# Fitting a minibinder to an addiction module antidote protein

How does a small protein grip a surface that mixes hydrophobic side chains, scattered charges and exposed backbone? That was the problem posed by this site on an addiction module antidote protein from Sphingomonadales, where helices met a proline-containing loop.

The target sequence: MLMEFLTRAPELKSLPGDHLRVVRGMRFWVAAHRLGGCPVAALRGQLGCARAAAHLHLLLEEIGAAWPDPFAVSPPCCGQLSHDERTLAEMIGFASAGDRPAFDRLLCEMISADERERLFHSARVLSDLLPAC

The starting minibinder, 67 residues long: MELDELERRLATLPNTPEARREIFRPLKEAARRLGEKPAALFIQIRGDDEDFVAAALQAVERLRRRQ

This is the structural model for those sequences.
């Protein structure tokens, strides 16, 4: 079991449904930016509601500002997760649980305390909205 | 850093995560200076160095139109 996880790329479909929609939403958001489309509309299409889409948009903008390296985004059709996409899913999970210490352990080596505070708050708000979508 | 210098450095960017980090910071700073939201310009599609360089050059082109 553990050896299999260490030797396999993580799969998109193994995520809880809310996390899967967030990661796919991000992929379409990036694609919309590159093709000159409407990034917020891409998020609405994947999340199913405008409020969650607006908050994911804000979270993604904050991630882009905070991340010290280019964020590795997979193509929308890819069944695997990049390391950064897995980090996004974990951010949502820890924020949903209110687990600030785990959220900090995930990010503290690369993201400042002020940026982590902003990211945690935005992820909390988003996670509260996702179940009703 | 000036946009022309960013473009020249991107043309010869070494194939390392460190080099990408070093050029990514001044590219974000240039975007901020010119009124672009840096996040929207710099989240990359996963791929090799050609994907990063192509996306970064596209960002430089957009920033030139803002000047």
């Amino acid at each position: 079991m553990l050896m299999e996880f260490l030797t396999r790329a993580p799969e998109l479909k193994s995520l809880p449904g809310d996390h899967l929609r967030v990661v796919r939403g991000m992929r379409f958001w990036v694609a919309a930016h590159r093709l000159g489309g409407c990034p917020v509309a891409a998020l609405r299409g994947q999340l199913g509601c405008a409020r969650a889409a607006a908050h994911l948009h804000l979270l993604l903008e904050e991630i882009g500002a905070a991340w010290p390296d280019p964020f590795a985004v997979s193509p929308p059709c890819c069944g695997q997760l990049s390391h950064d996409e897995r980090t996004l899913a974990e951010m949502i999970g820890f924020a949903s649980a209110g687990d600030r210490p785990a959220f900090d352990r995930l990010l503290c080596e690369m993201i400042s305390a002020d940026e982590r505070e902003r990211l945690f708050h935005s992820a909390r708000v988003l996670s509260d909205l996702l179940p009703a979508c | 850093m000036e946009l022309d210098e960013l473009e020249r450095r991107l043309a010869t960017l070494p194939n390392t995560p460190e080099a990408r980090r070093e050029i990514f910071r001044p590219l974000k700073e240039a975007a901020r200076r010119l009124g672009e939201k840096p996040a929207a310009l710099f989240i990359q599609i996963r791929g090799d160095d050609e994907d990063f360089v192509a996306a970064a050059l596209q960002a430089v082109e957009r920033l030139r139109r803002r000047q």

Every structure and every change in binding described here was computed, and none was measured.

At the start, the binder's second helix set Arg21 against target Asp69, Phe24 over target Pro68 to Pro70, and Lys28 against the target backbone. The following binder loop reached target Trp29, Val30, Phe71 and Val73. Each round edited the best binder so far, the parent sequence.

## 1. Lys28→Met/Ala55→Glu

The calculation strongly disfavored this pair. Binder Lys28 had donated hydrogen bonds to the backbone of target Gly64, Ala65 and Trp67, whereas Ala55 only grazed the target. The variant could not be placed reliably, but methionine's inability to donate those bonds was a plausible cause.

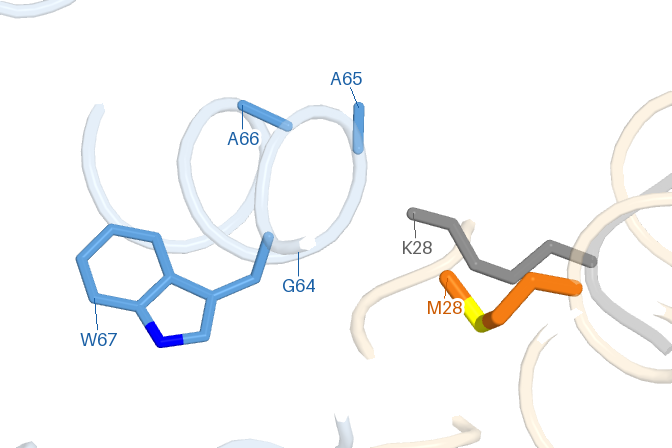
Lys28→Met near target Gly64 to Trp67, with the old side chain gray, the new one orange and target residues blue. Only one of the repeated predictions is pictured each time, with dashes for its possible hydrogen bonds; the discussion ignores those that don't recur across predictions.

## 2. Leu41→Phe/Gln44→Asp/Gln58→Arg

These edits gave a better predicted binder, which became the parent sequence. The binder shifted: position 44 gave up its backbone hydrogen bonds to target Phe71 and Val73, Ile43 now paired with both, and Phe41 bonded to the backbone of target Phe71. Arg58 made no lasting contact. The loop's new register may have fitted better, though no single edit could be credited.

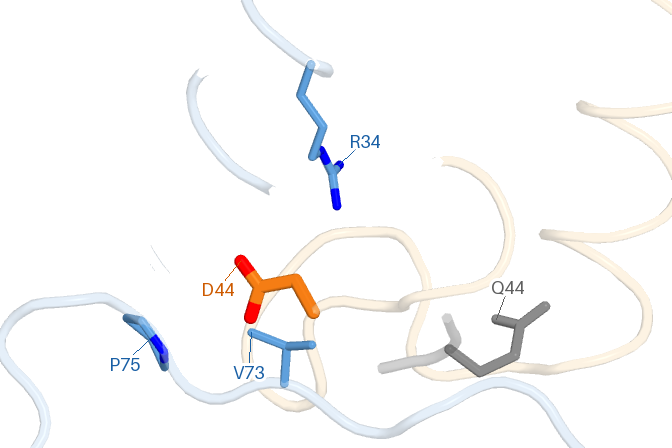
Gln44→Asp near target Arg34, Val73 and Pro75, with the old binder laid onto the new pose.

## 3. Phe24→Trp/Ala39→Val/Ile43→Val

This set was expected to hurt badly. Trp24 covered the same residues as phenylalanine had, so the visible losses lay in the binder loop. Val39 lost alanine's packing against target Trp29 and His33, perhaps for lack of room, and Val43 lost the backbone pairing with target Phe71 and Val73.

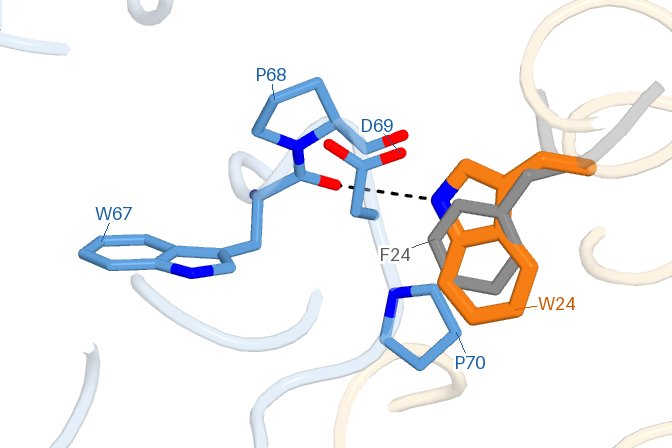
Phe24→Trp beside target Trp67 to Pro70.

## 4. Phe24→Met/Phe41→Val/Phe42→Leu/Arg46→Lys

The result was a far poorer predicted binder, with no trustworthy model of the complex. In the parent sequence, Phe42 filled a hydrophobic pocket whose lining included target Met26, Trp29, Val30, Leu60 and Phe71. Leucine may have underfilled it, but three aromatic rings were removed at once.

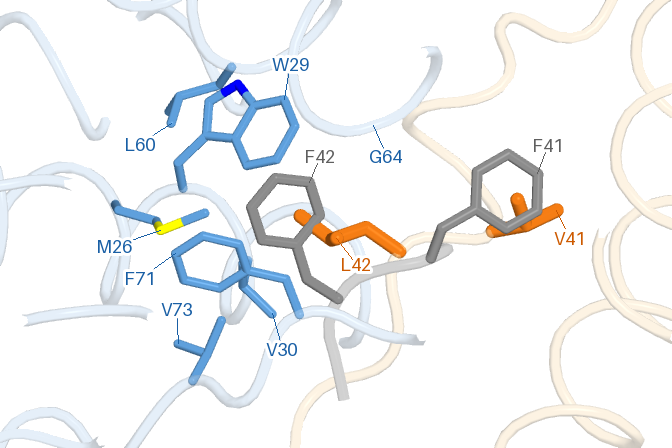
Phe42→Leu/Phe41→Val with target residues including Trp29, Leu60 and Phe71.

## 5. Lys28→Gln/Arg32→Lys

Together, these second-helix edits were heavily disfavored by the calculation. Gln28 still bonded to the backbone of target Gly64 and Ala65 but lost target Trp67, while Lys32 rested against target Ala65. Carbonyls at the end of a helix attract positive charge, so neutral glutamine was probably an incomplete substitute for lysine.

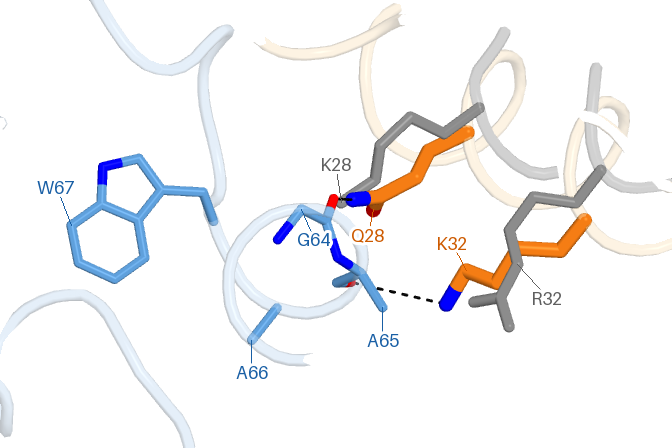
Lys28→Gln/Arg32→Lys beside target Gly64 to Trp67.

## 6. Phe42→Thr/Asp44→Ala

These loop edits were expected to hurt. The binder moved, and Thr42 hydrogen-bonded to the backbone of target Gly64 and Phe71 but left most of the pocket untouched. Ala44 lost aspartate's faint contacts. The new polar bonds apparently did not repay the lost hydrophobic burial.

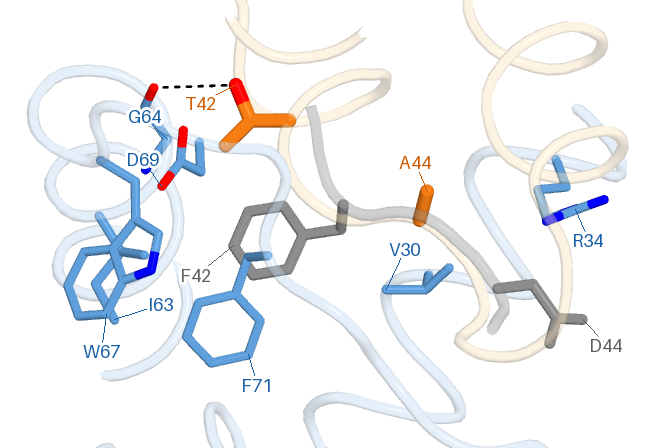
Phe42→Thr/Asp44→Ala near target Val30, Arg34, Gly64 and Phe71.

## 7. Ile45→Pro/Arg62→Lys

The calculation favored this pair, and both edits were carried forward. Pro45 stayed against target Ala72 but, lacking an amide hydrogen, lost the backbone bond to target Val73. Lys62 sat outside the interface. Contacts were only lost, so they did not explain the gain; proline may have stiffened the loop.

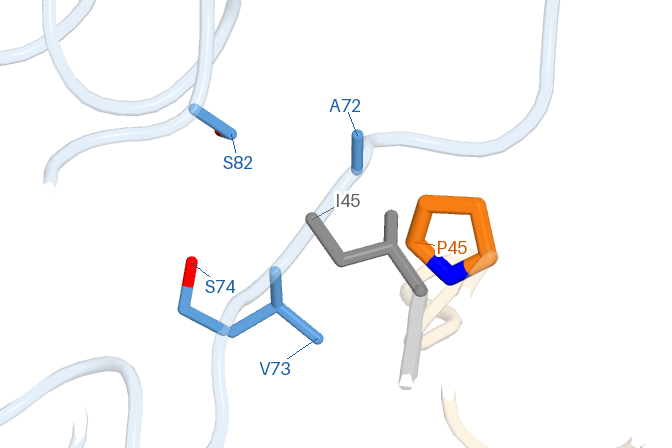
Ile45→Pro near target Ala72, Val73, Ser74 and Ser82.

## 8. Lys28→Tyr/Phe42→Leu

This round produced a much poorer predicted binder, whose placement was uncertain. It removed both the charge facing the target's backbone carbonyls and the ring in the target's pocket. Either loss could have been responsible.

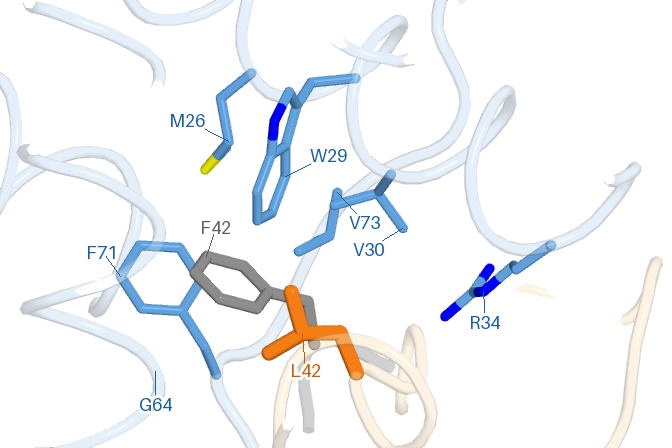
Phe42→Leu among target Met26, Trp29, Val30 and Phe71.

## 9. Arg32→Met/Arg64→Lys

These edits were expected to help, and they entered the parent sequence. Arg32 had only brushed target Ala65, whereas Met32 settled against it, a sensible nonpolar partner for a methyl group. Lys64, in the third helix, had no stable contact, making methionine the likelier contributor, although it was not tested alone.

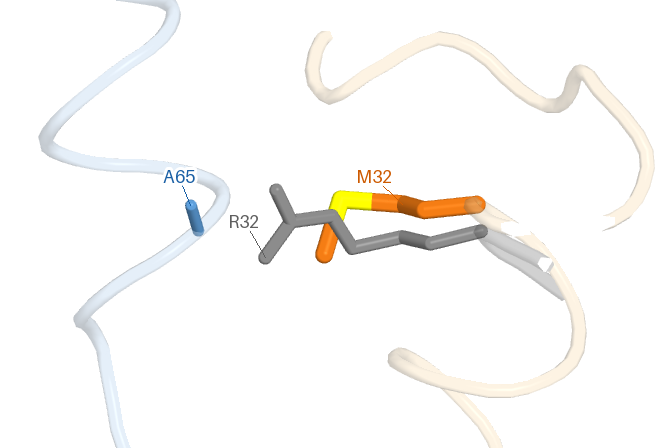
Arg32→Met beside target Ala65.

## 10. Ala11→Arg/Lys37→Pro

Predicted binding was essentially unchanged, and the parent sequence was kept. Position 11, in the first helix, stayed clear of the target. In the loop, Pro37 leaned on target His33 as lysine had, suggesting that this contact did not need a charge.

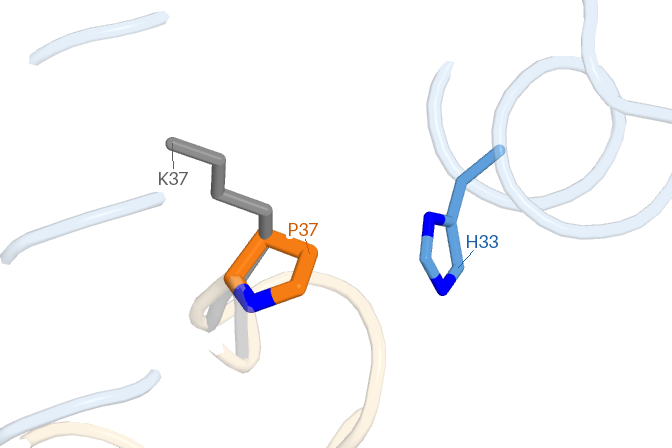
Lys37→Pro beside target His33.

## 11. Leu34→Val/Asp48→Ser/Phe52→Tyr

This trio was disfavored by the calculation. Tyr52, in the third helix, gained packing against target Pro70, and neither of the other positions engaged the target before or after. The contacts did not account for the decline, which may have arisen within the binder's own fold.

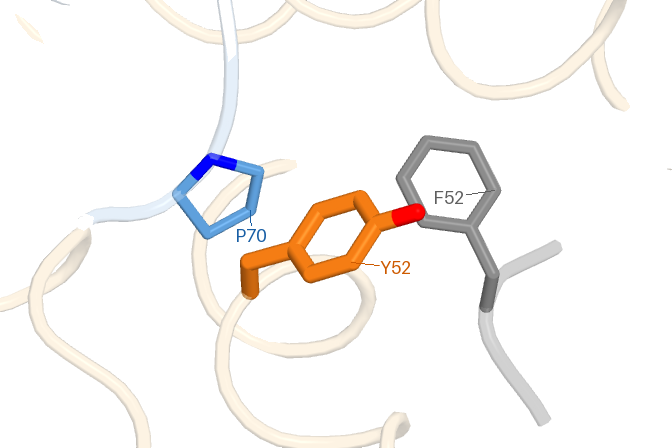
Phe52→Tyr near target Pro70, with the old binder overlaid on the new pose.

## 12. Arg21→His/Pro38→Tyr/Ile43→Leu

The combination was expected to hurt considerably. His21 kept a hydrogen bond to target Asp69 in place of arginine's salt bridge. The binder shifted, with bulky Tyr38 meeting target Trp29 and His33 rather than Glu61 and Gly64. Leu43 lost the backbone pairing, and Arg25 lost its salt bridge to target Glu115, so the cost was probably shared.

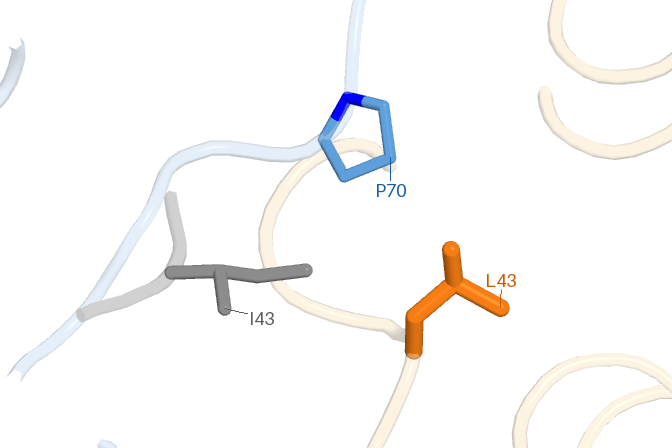
Ile43→Leu near target Pro70, with the old binder superimposed on the new pose.

## 13. Pro17→Arg/Ile-derived Pro45→Asp/Arg46→Pro/Asp49→His

A better predicted binder emerged and became the parent sequence. Arg17 joined Arg21 in forming a salt bridge to target Asp69. Pro46 took over the packing against target Ala72 from position 45, while Asp45 and His49 had no regular partners. Elsewhere, Asp44 gained a salt bridge to target Arg34, and Phe52 reached target Pro70. Better charge pairing was a plausible reason for the gain.

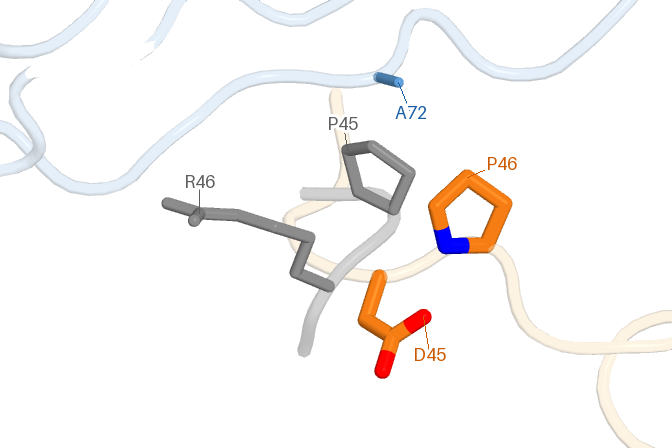
Arg46→Pro/Pro45→Asp near target Ala72, with the old binder laid onto the new pose.

## 14. Glu18→Ala/Phe52→Tyr

The calculation sharply disfavored these edits. Position 18 had no persistent target contact either way. This time Tyr52 lost the packing against target Pro70, and Pro46 left target Ala72. The added hydroxyl may have disturbed the binder's local packing, though such modest losses explained the large drop only partly.

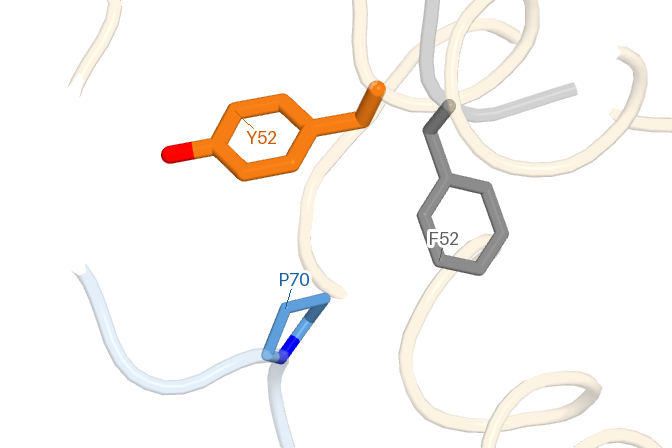
Phe52→Tyr near target Pro70.

## 15. Lys37→Pro/Asp45→Pro/Phe52→Tyr

This variant was a far poorer predicted binder. Pro37 still touched target His33, and Pro45 met target Ala72 and Val73, but Pro46 and Tyr52 lost their contacts as in the previous round. Each proline had been tolerated earlier, so suspicion fell on tyrosine or on the newly adjacent prolines.

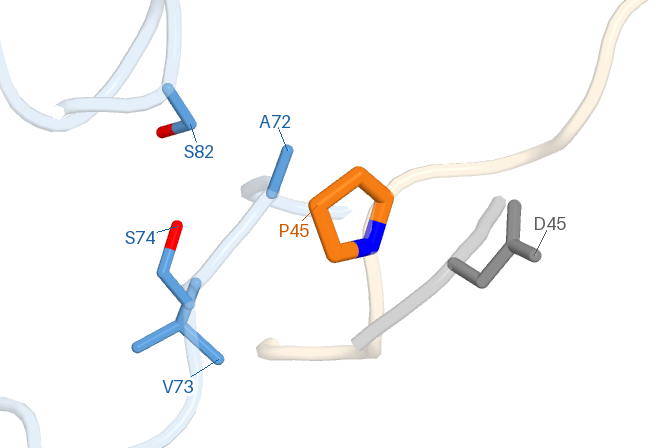
Asp45→Pro near target Ala72, Val73, Ser74 and Ser82.

## 16. Phe24→Trp/Met32→Glu/Ile43→Ala/Asp44→Gln

These four edits were expected to hurt greatly. Trp24 added a hydrogen bond to the backbone of target Asp69, but Glu32 scarcely reached target Ala65. Ala43 kept its backbone bonds while losing target Pro70, and Gln44 gave up the salt bridge to target Arg34. Those losses presumably outweighed the new bond.

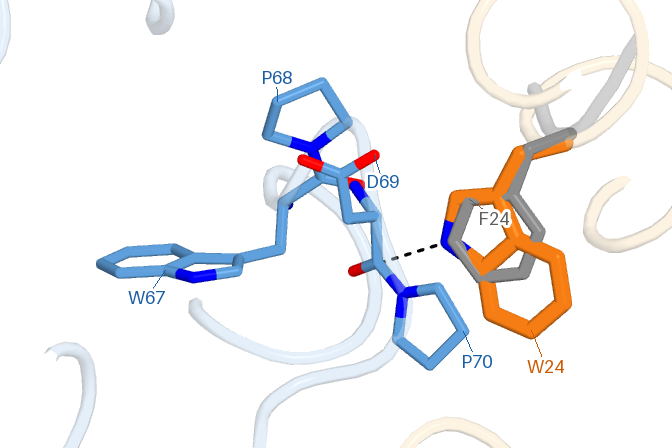
Phe24→Trp over target Trp67, Pro68, Asp69 and Pro70.

## 17. Arg25→Phe/Phe41→Tyr

The calculation disfavored this pair. Phe25 lay against target Ala66, Trp67 and Pro68 but surrendered the salt bridge to target Glu115, while Tyr41 preserved its backbone bond. Asp45 gained contacts as Pro46 and Phe52 lost theirs. A charge seemed to suit position 25 better than extra packing did.

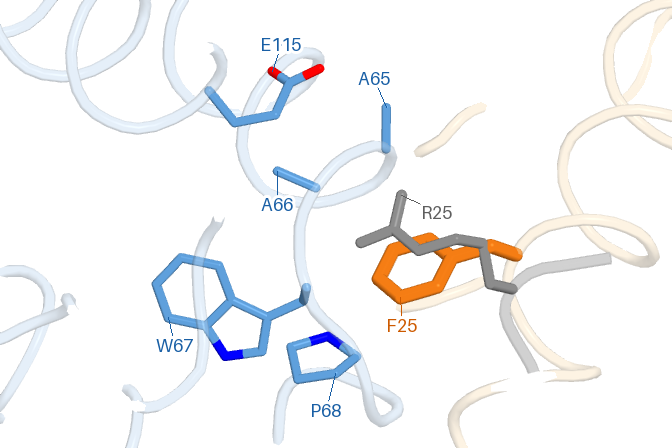
Arg25→Phe near target Ala66, Trp67, Pro68 and Glu115.

## The resulting design and its lessons

The best design came from round 13 and was a far better predicted binder than the start, with a confidently modelled interface.

Its sequence: MELDELERRLATLPNTREARREIFRPLKEAAMRLGEKPAAFFIDDPGDHEDFVAAALRAVEKLKRRQ

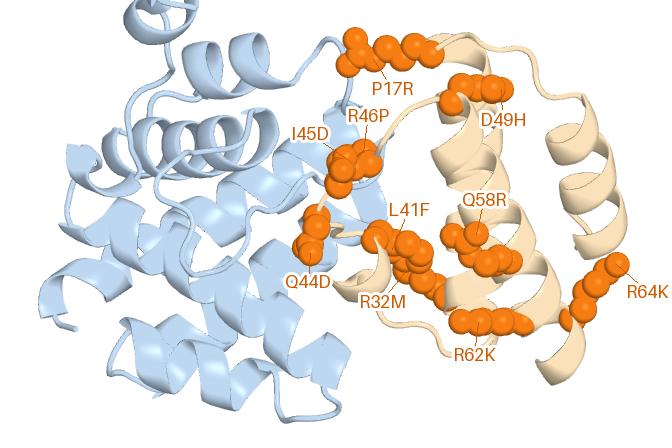
The final complex, with the target pale blue, the binder pale orange and side chains that differ from the start as orange spheres.

Because edits always came in groups, these preferences remained inferences. On the binder's second helix, the predictions favored Lys28 against the target's backbone carbonyls, Arg17 and Arg21 at target Asp69, and Arg25 at target Glu115. Nonpolar Phe24 and Met32 covered target Pro68 to Pro70 and target Ala65, respectively.

In the binder loop, they favored aromatic Phe42 in the pocket, small Ala39 against target Trp29, and backbone pairing through Phe41 and Ile43. Acidic Asp44 met target Arg34, and Pro46 rested on target Ala72.

The predictions went against every variant that replaced Lys28 or Phe24, shrank Phe42, altered Ile43 or put tyrosine at position 52. They favored keeping the buried ring, the paired backbone and the matched charges over trading them for new contacts.